Changing a Minibinder Against a Herbaspirillum DUF1488 Protein

The binder covers a patch of strands and neighbouring loops on a DUF1488 domain-containing protein from Herbaspirillum. It is a helical minibinder of 89 residues.

Target sequence, possibly one domain of the full protein: MDIEVMGQYEIVLEAFSNLSNTGWMPFVTIYRGRSSSRRSICVVQRQRVETNLPAHSREQAIEAARAFAAQRIGNGRL

Starting binder sequence: NNSSLFEYAEYIIKGLDEIDELIGQYSSEELRELRKELRSQKRSLKKLQKELEEEDLSAEELREILREIERIKEKIQKIARKIEKKLAQ

Predicted complex (target, then binder):
Amino acid sequence: MDIEVMGQYEIVLEAFSNLSNTGWMPFVTIYRGRSSSRRSICVVQRQRVETNLPAHSREQAIEAARAFAAQRIGNGRL
Amino acid sequence: NNSSLFEYAEYIIKGLDEIDELIGQYSSEELRELRKELRSQKRSLKKLQKELEEEDLSAEELREILREIERIKEKIQKIARKIEKKLAQ
């Protein structure tokens, strides 16, 4: 689980592997405010990040989740 | 959301079924017991999938289901290592 700050948002990045560790599923959660604060608001519920190709490493899955979060925040739909 | 964890559990079940199919041709008593263990873990994952389909779950409840999925995955990985050792003998 990786937690990163993007402007006023805090993002939680996760990756879950299959049994053989050959495929990884990326997940993202986005909070407005710090996720540890009682005033933080979850604006994107934890969800799977859709990718065209399966991630072959944890790092690749985390990058996909980060890119999704950056796009969602940059589009201003939050 | 619920479908994300459902897909995760399905990912694990697919791997489990592949292992079970591979060892199903052996008549070893030890492998038979390990197959029973695998099937027990599969039932636990299916139970979690049912909960994910039937309930409007809180964030806390989803986090607990994730922890359970992770725990079951670790158990299956241990069973798979035991199978691998037995077949190498």

Nothing here is measured in a laboratory: every structure and every effect on binding is a computed prediction. Each step changes the reference, meaning the best design so far, and is judged against it.

1. Problem: Binder Gly15 in helix 1 grazes target Leu19. In helix 3, Glu70 grazes target Phe16 and Ile76 rests against target Leu19. If Gly15Gln, Glu70Asn and Ile76Gly were adopted, would they be worth keeping? Solution: No, predicted binding declines, and the variant has no dependable placement on the target. Glutamine may crowd the loop, or the new glycine may loosen helix 3, but their effects cannot be separated.

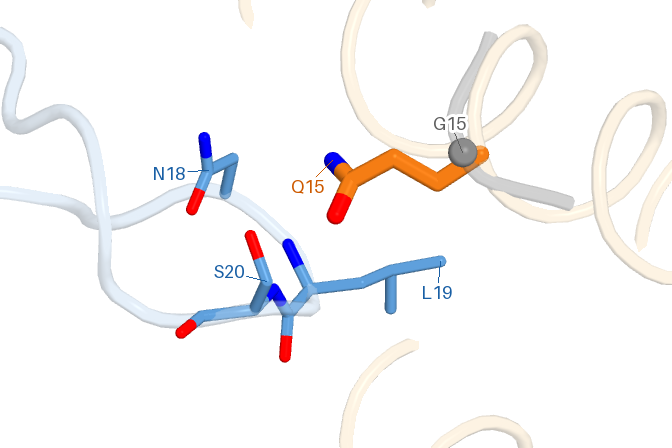
Gly15Gln near target Asn18, Leu19 and Ser20, overlaid on the reference pose, with the old side chain gray, the new one orange and target residues blue. Here and below, any dashes link polar atoms that lie close in one sampled model; the text follows the consensus of the predictions, so the two can differ.

2. Problem: In helix 1, Tyr8 lies against target Phe16 and Met25, while Tyr11 contacts target Ser17, Asn18, Gly23 and Met25 and hydrogen-bonds to the Gly23 backbone. Lys73 in helix 3 hydrogen-bonds to target Ser17. Are Tyr8Phe, Tyr11Leu and Lys73Phe together deleterious to binding? Solution: Yes, they are predicted to be deleterious, and the binding arrangement becomes uncertain. None of the new side chains can form a hydrogen bond, which may explain the loss.

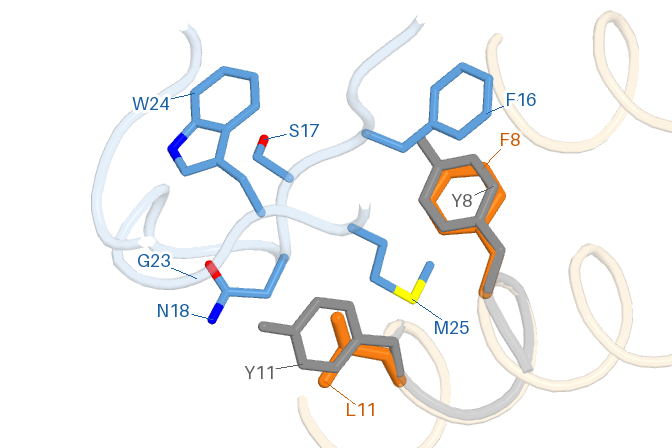
Tyr11Leu and Tyr8Phe on the reference pose, near target Phe16, Ser17, Gly23 and Met25.

3. Problem: Tyr11Gly alone removes the side chain that lies across target Ser17, Asn18, Gly23 and Met25. Does the variant retain, exceed or fall short of the reference's binding? Solution: It falls short in the prediction, with no reliable fit. Glycine offers neither a ring for packing nor a hydroxyl to reach the target backbone, and it also tends to destabilize helices.

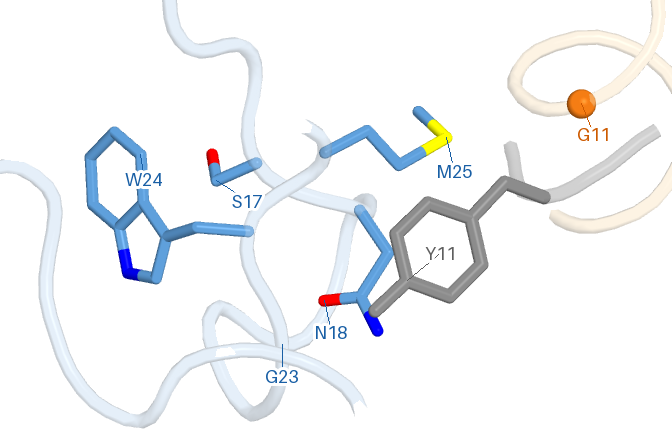
Tyr11Gly beside target Ser17, Asn18, Gly23 and Met25.

4. Problem: Along helix 1, Glu7 forms a salt bridge with target Arg48, Tyr8 meets target Phe16 and Met25, and Leu16 brushes target Leu19. Would Glu7Val, Tyr8His and Leu16Ala be worth keeping? Solution: No, modelled binding declines, and the binder's position is left in doubt. Valine cannot pair with arginine's charge, a plausible cost, though the other changes may contribute.

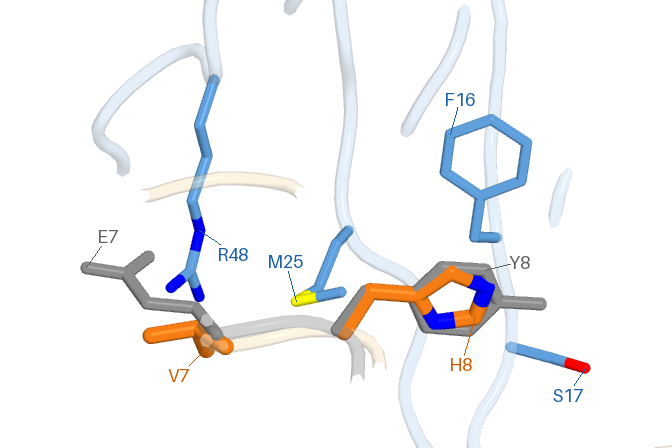
Tyr8His and Glu7Val on the reference pose, near target Phe16, Met25 and Arg48.

5. Problem: Tyr11Arg puts a long, positive side chain where the ring meets target Met25 and the loop around Gly23. Is it deleterious to binding? Solution: Yes, it is computed to be deleterious, and no convincing complex emerges. Arginine can donate hydrogen bonds, so that ability alone seems insufficient without tyrosine's rigid, broad shape.

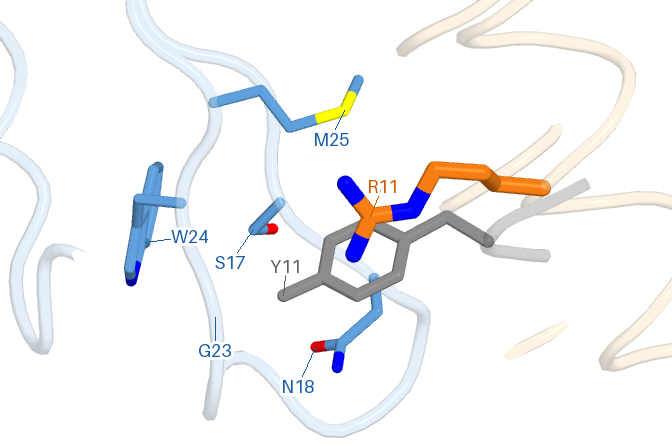
Tyr11Arg with target Asn18, Gly23, Trp24 and Met25.

6. Problem: Glu7Lys reverses the charge facing target Arg48, Tyr11Ala removes the ring from target Met25 and its neighbours, and Ile19Trp enlarges a helix 1 residue that skims target Leu19. Does this variant retain, exceed or fall short of the reference's binding? Solution: It is predicted to fall short, without a trustworthy pose. Losing Tyr11 could suffice, given step 3, and charge repulsion may add to the damage.

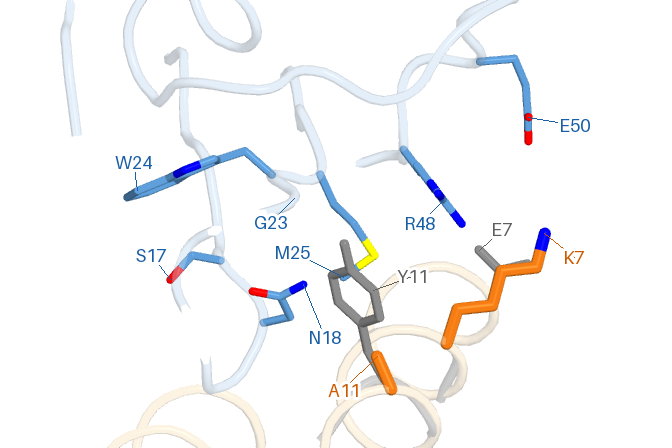
Tyr11Ala and Glu7Lys on the reference pose, near target Gly23, Met25, Arg48 and Glu50.

7. Problem: Ala80 in helix 3 has no lasting contact with the target. If Ala80Val were adopted, would it be worth keeping? Solution: Not especially; predicted binding barely changes. Valine makes no lasting contact either, so its extra bulk apparently has nothing to act on. The starting design remains the reference.

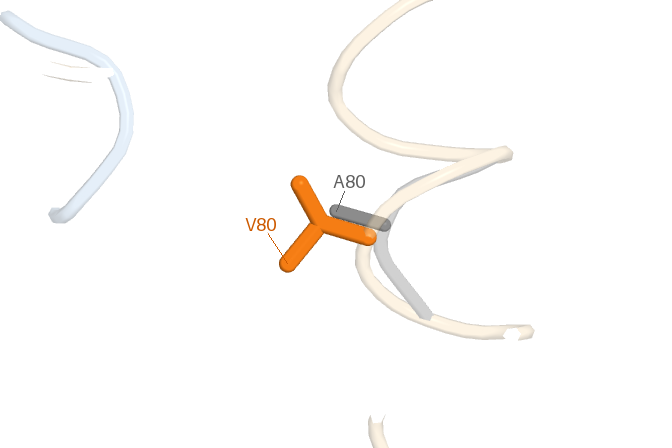
Ala80Val, with no target residue close enough to be drawn.

8. Problem: Glu70 in helix 3 only grazes the ring of target Phe16. Is Glu70His deleterious to binding? Solution: No, it is predicted to be advantageous. His70 now packs against Phe16, and a flat imidazole ring probably suits that aromatic surface better than a charged carboxylate does. Glu70His is carried into the new reference.

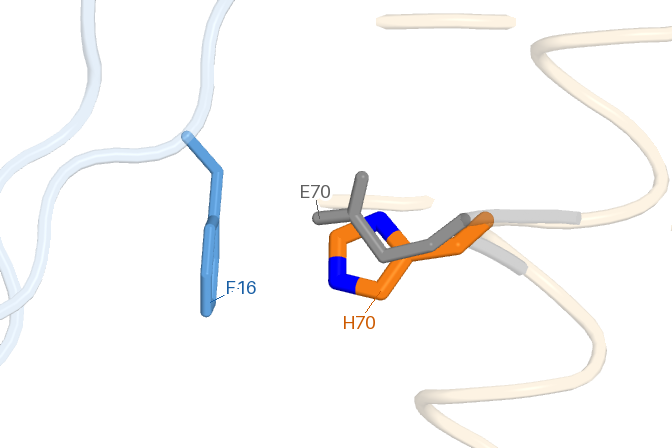
Glu70His beside target Phe16.

9. Problem: Glu7Asn, Tyr8Ile and Tyr11Gly replace the partner of target Arg48, a ring against target Phe16, and the ring that reaches target Gly23. Does the variant retain, exceed or fall short of the reference's binding? Solution: It falls far short in the prediction, and its placement is unresolved. Tyr11Gly is already costly alone, so this says little about the other changes.

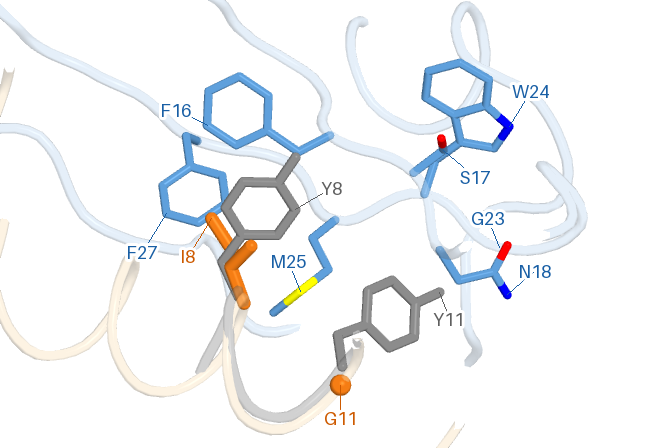
Tyr11Gly and Tyr8Ile on the reference pose, near target Phe16, Gly23, Met25 and Phe27.

10. Problem: Lys73 hydrogen-bonds to both the backbone and the side chain of target Ser17. Would Lys73Arg, which preserves the positive charge, be worth keeping? Solution: No, predicted binding declines steeply, and no credible arrangement is found. Lysine's compact amino group probably fits these partners in a way that arginine's wide, flat tip cannot.

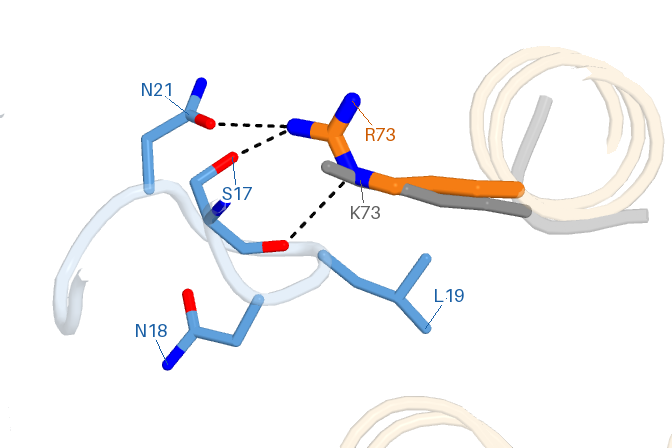
Lys73Arg near target Ser17, Asn18, Leu19 and Asn21.

11. Problem: In the reference, Tyr8 rests on target Phe16. Is Tyr8Asn, which substitutes a small polar side chain, deleterious to binding? Solution: No, it is advantageous in the model and enters the reference. Asn8 contacts target Phe16 and Phe27, and the binder shifts. Its Leu5 and Leu52 reach target Arg46, and its Ile12 reaches target Phe16. Meanwhile binder Asn1 and Tyr11 lose hydrogen bonds to the backbones of target Arg46 and Gly23, respectively, and binder Leu66 leaves target Phe16. The smaller residue may let helix 1 settle more favorably.

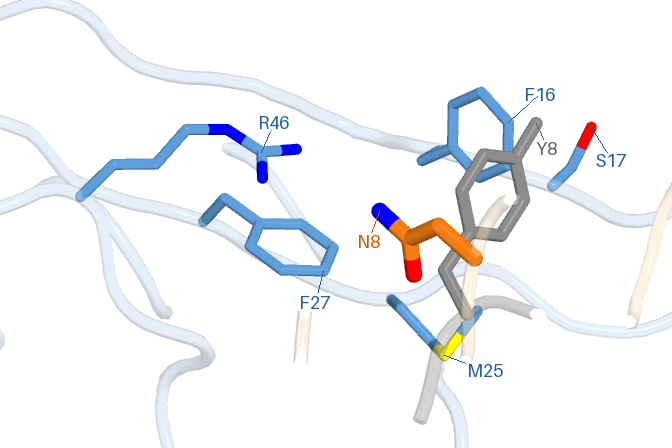
Tyr8Asn among target Phe16, Met25, Phe27 and Arg46.

12. Problem: Binder Ile19 makes only glancing contact with target Leu19. Does the Ile19Val variant retain, exceed or fall short of the reference's binding? Solution: It retains about the same predicted binding. The shorter valine has no steady contact, suggesting that the original touch contributes little. The reference keeps isoleucine.

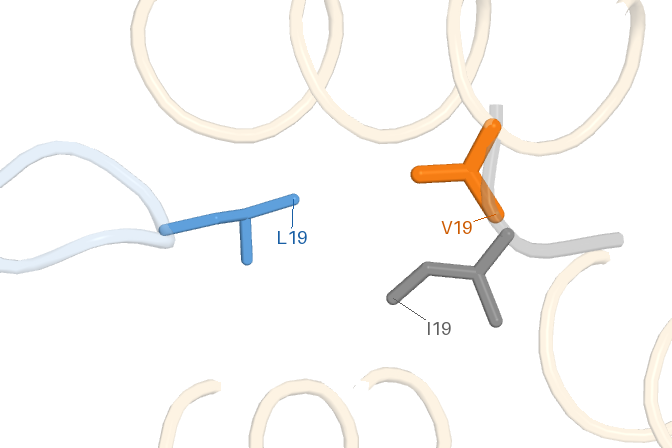
Ile19Val near target Leu19.

13. Problem: Arg63 in helix 3 lies against target Met1 and Ile3, away from the main patch. Would Arg63Asn be worth keeping? Solution: No, computed binding declines sharply, and the pose is no longer dependable. Asparagine has less reach and is less favorable in helices, but these peripheral contacts do not clearly explain so large a loss.

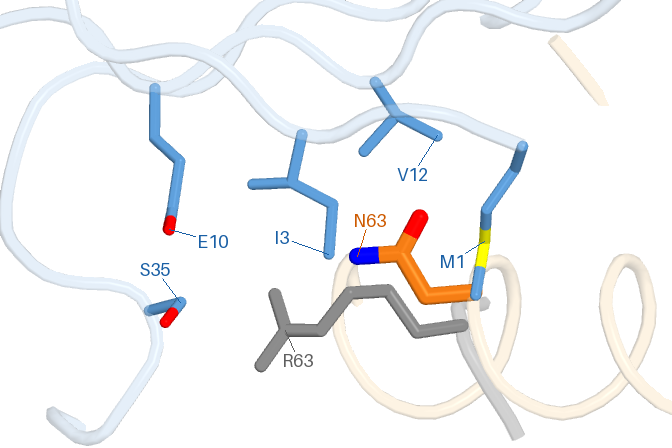
Arg63Asn on the reference pose, near target Met1, Ile3, Glu10 and Val12.

14. Problem: Ser4 in helix 1 brushes target Phe27 and Arg48, Leu52 in helix 2 leans on target Arg46, and Arg63 meets target Met1 and Ile3. Are Ser4Val, Leu52Tyr and Arg63Asn together deleterious? Solution: Yes, strongly so in the prediction, with no settled binding position. Arg63Asn alone does similar harm, so the other changes evidently fail to rescue it, and their own effects remain unknown.

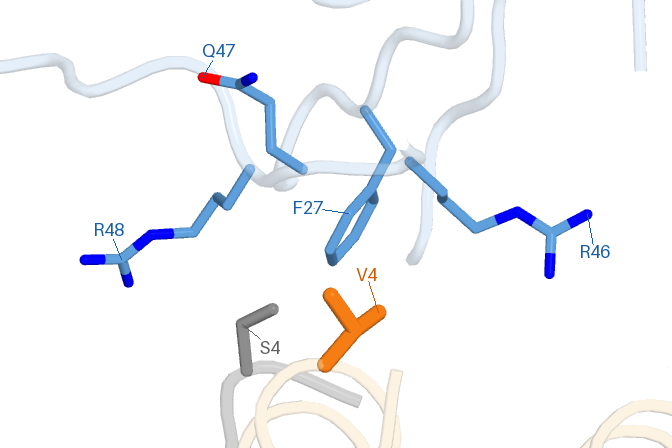
Ser4Val near target Phe27, Arg46, Gln47 and Arg48.

15. Problem: Glu7 pairs with target Arg48, Leu16 skims target Leu19, and Leu52 contacts target Arg46. With Glu7Tyr, Leu16Val and Leu52Ile, does the variant retain, exceed or fall short of the reference's binding? Solution: It is predicted to fall far short, and its fit is uncertain. The missing salt bridge is one suspect, although valine and isoleucine also suit helices less well than leucine.

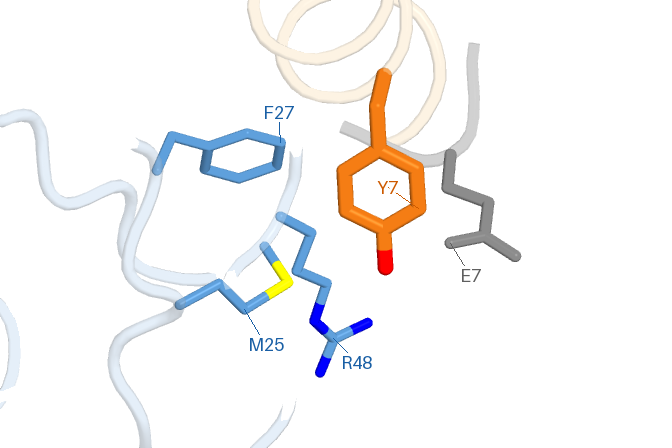
Glu7Tyr near target Met25, Phe27 and Arg48.

16. Problem: Ser3 in helix 1 has no steady target contact. In helix 3, Arg67 touches target Met1 and Ile76 presses on target Leu19. Would Ser3Ala, Arg67Lys and Ile76Ala be worth keeping? Solution: Yes, predicted binding improves greatly, and all three enter the reference. Ala3 and Lys67 have no lasting contacts, and Ala76 only grazes Leu19. Elsewhere, binder Ser4 and Asn8 gain hydrogen bonds to target Arg46, with Ser4 also packing against it. Binder Leu52 leaves that arginine, and binder Leu57 and Ala59 leave target Tyr31. Alanines may steady the helices or allow closer seating, but no single change can take the credit.

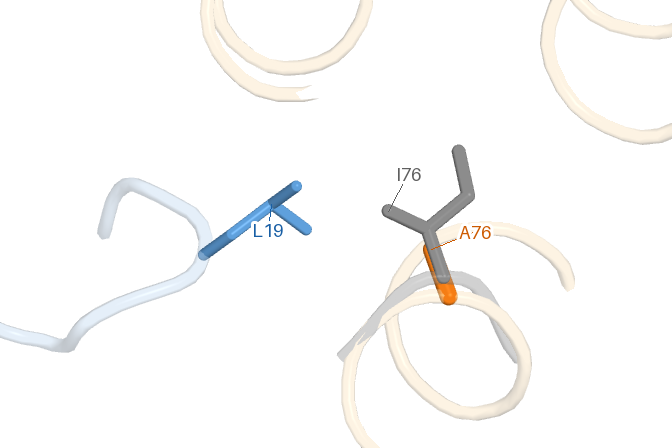
Ile76Ala beside target Leu19, with the old binder laid onto the new pose.

17. Problem: Gly15, which has no side chain, just touches target Leu19. Is Gly15Trp deleterious to binding? Solution: Yes, the predicted loss is large, and the binder cannot be placed with any assurance. Helix 1 probably passes too close to the target loop to admit a bulky residue, a reading consistent with the glutamine in step 1.

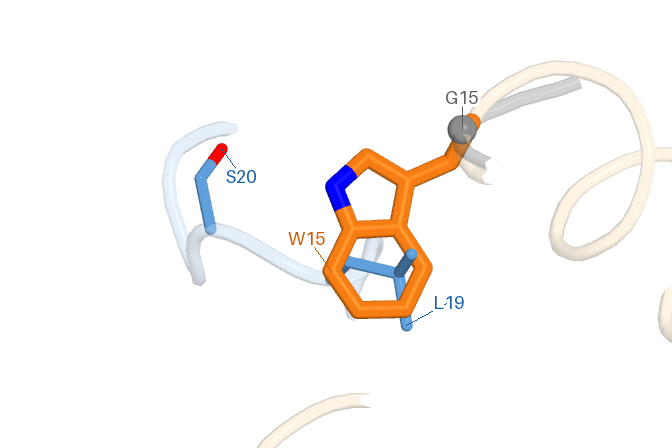
Gly15Trp on the reference pose, near target Leu19 and Ser20.

18. Problem: Tyr11 now contacts target Phe16, Ser17, Asn18, Gly23 and Met25, and again hydrogen-bonds to the Gly23 backbone. Does Tyr11His retain, exceed or fall short of the reference's binding? Solution: It falls short in the prediction. His11 keeps Phe16, Asn18 and Met25 but loses Ser17 and Gly23, including the hydrogen bond. Binder Leu66 gains target Arg46, while binder Ile12 loses target Asn18. A smaller ring seems to preserve part of the packing while lacking tyrosine's reach.

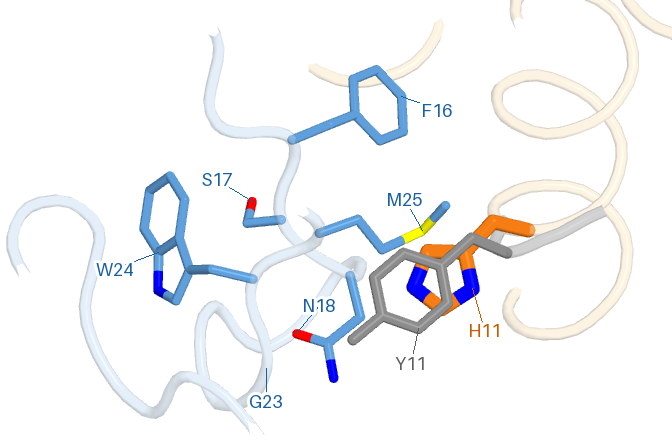
Tyr11His with target Phe16, Ser17, Asn18, Gly23 and Met25.

The best design is the one from step 16, carrying Ser3Ala, Tyr8Asn, Arg67Lys, Glu70His and Ile76Ala. Its interface is modelled with confidence, and its predicted binding is far better than the starting design's.

Final binder sequence: NNASLFENAEYIIKGLDEIDELIGQYSSEELRELRKELRSQKRSLKKLQKELEEEDLSAEELREILKEIHRIKEKAQKIARKIEKKLAQ

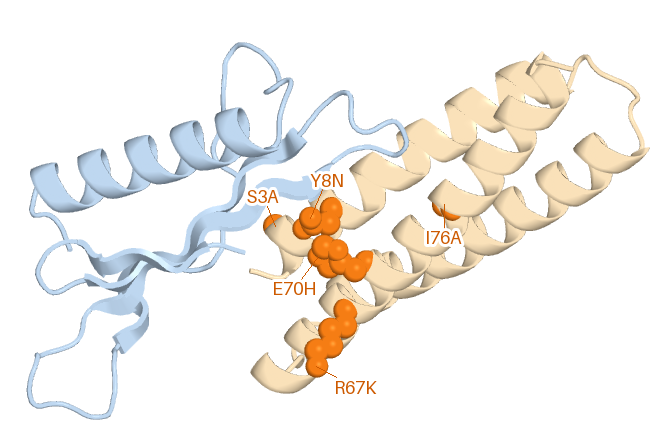
The final complex, with the target pale blue, the binder pale orange and the side chains that differ from the start as orange spheres.

The predictions favor a binder whose first and third helices surround target Phe16 and the adjoining loop. Binder Tyr11 supplies a broad ring and a hydrogen bond to target Gly23, and Lys73 supplies an amino group for target Ser17. Against target Phe16, histidine is preferred to glutamate at binder position 70, alongside nonpolar Ile12 and Ile69. Binder Ile12, Leu16 and Gln77 cover target Leu19, with Gln77 also hydrogen-bonding to its backbone and to target Asn21.

Near target Phe27 and Arg46, the predictions favor small polar side chains, binder Ser4 and Asn8, with Leu5 packing against the arginine. Binder Glu7 offers a negative charge to target Arg48 and looks worth preserving, though it is never changed alone. Modelled binding tolerates valine at binder positions 19 and 80 and argues against replacing Tyr11, swapping Lys73 for arginine, adding bulk at Gly15 or, for less evident reasons, shortening Arg63 to asparagine.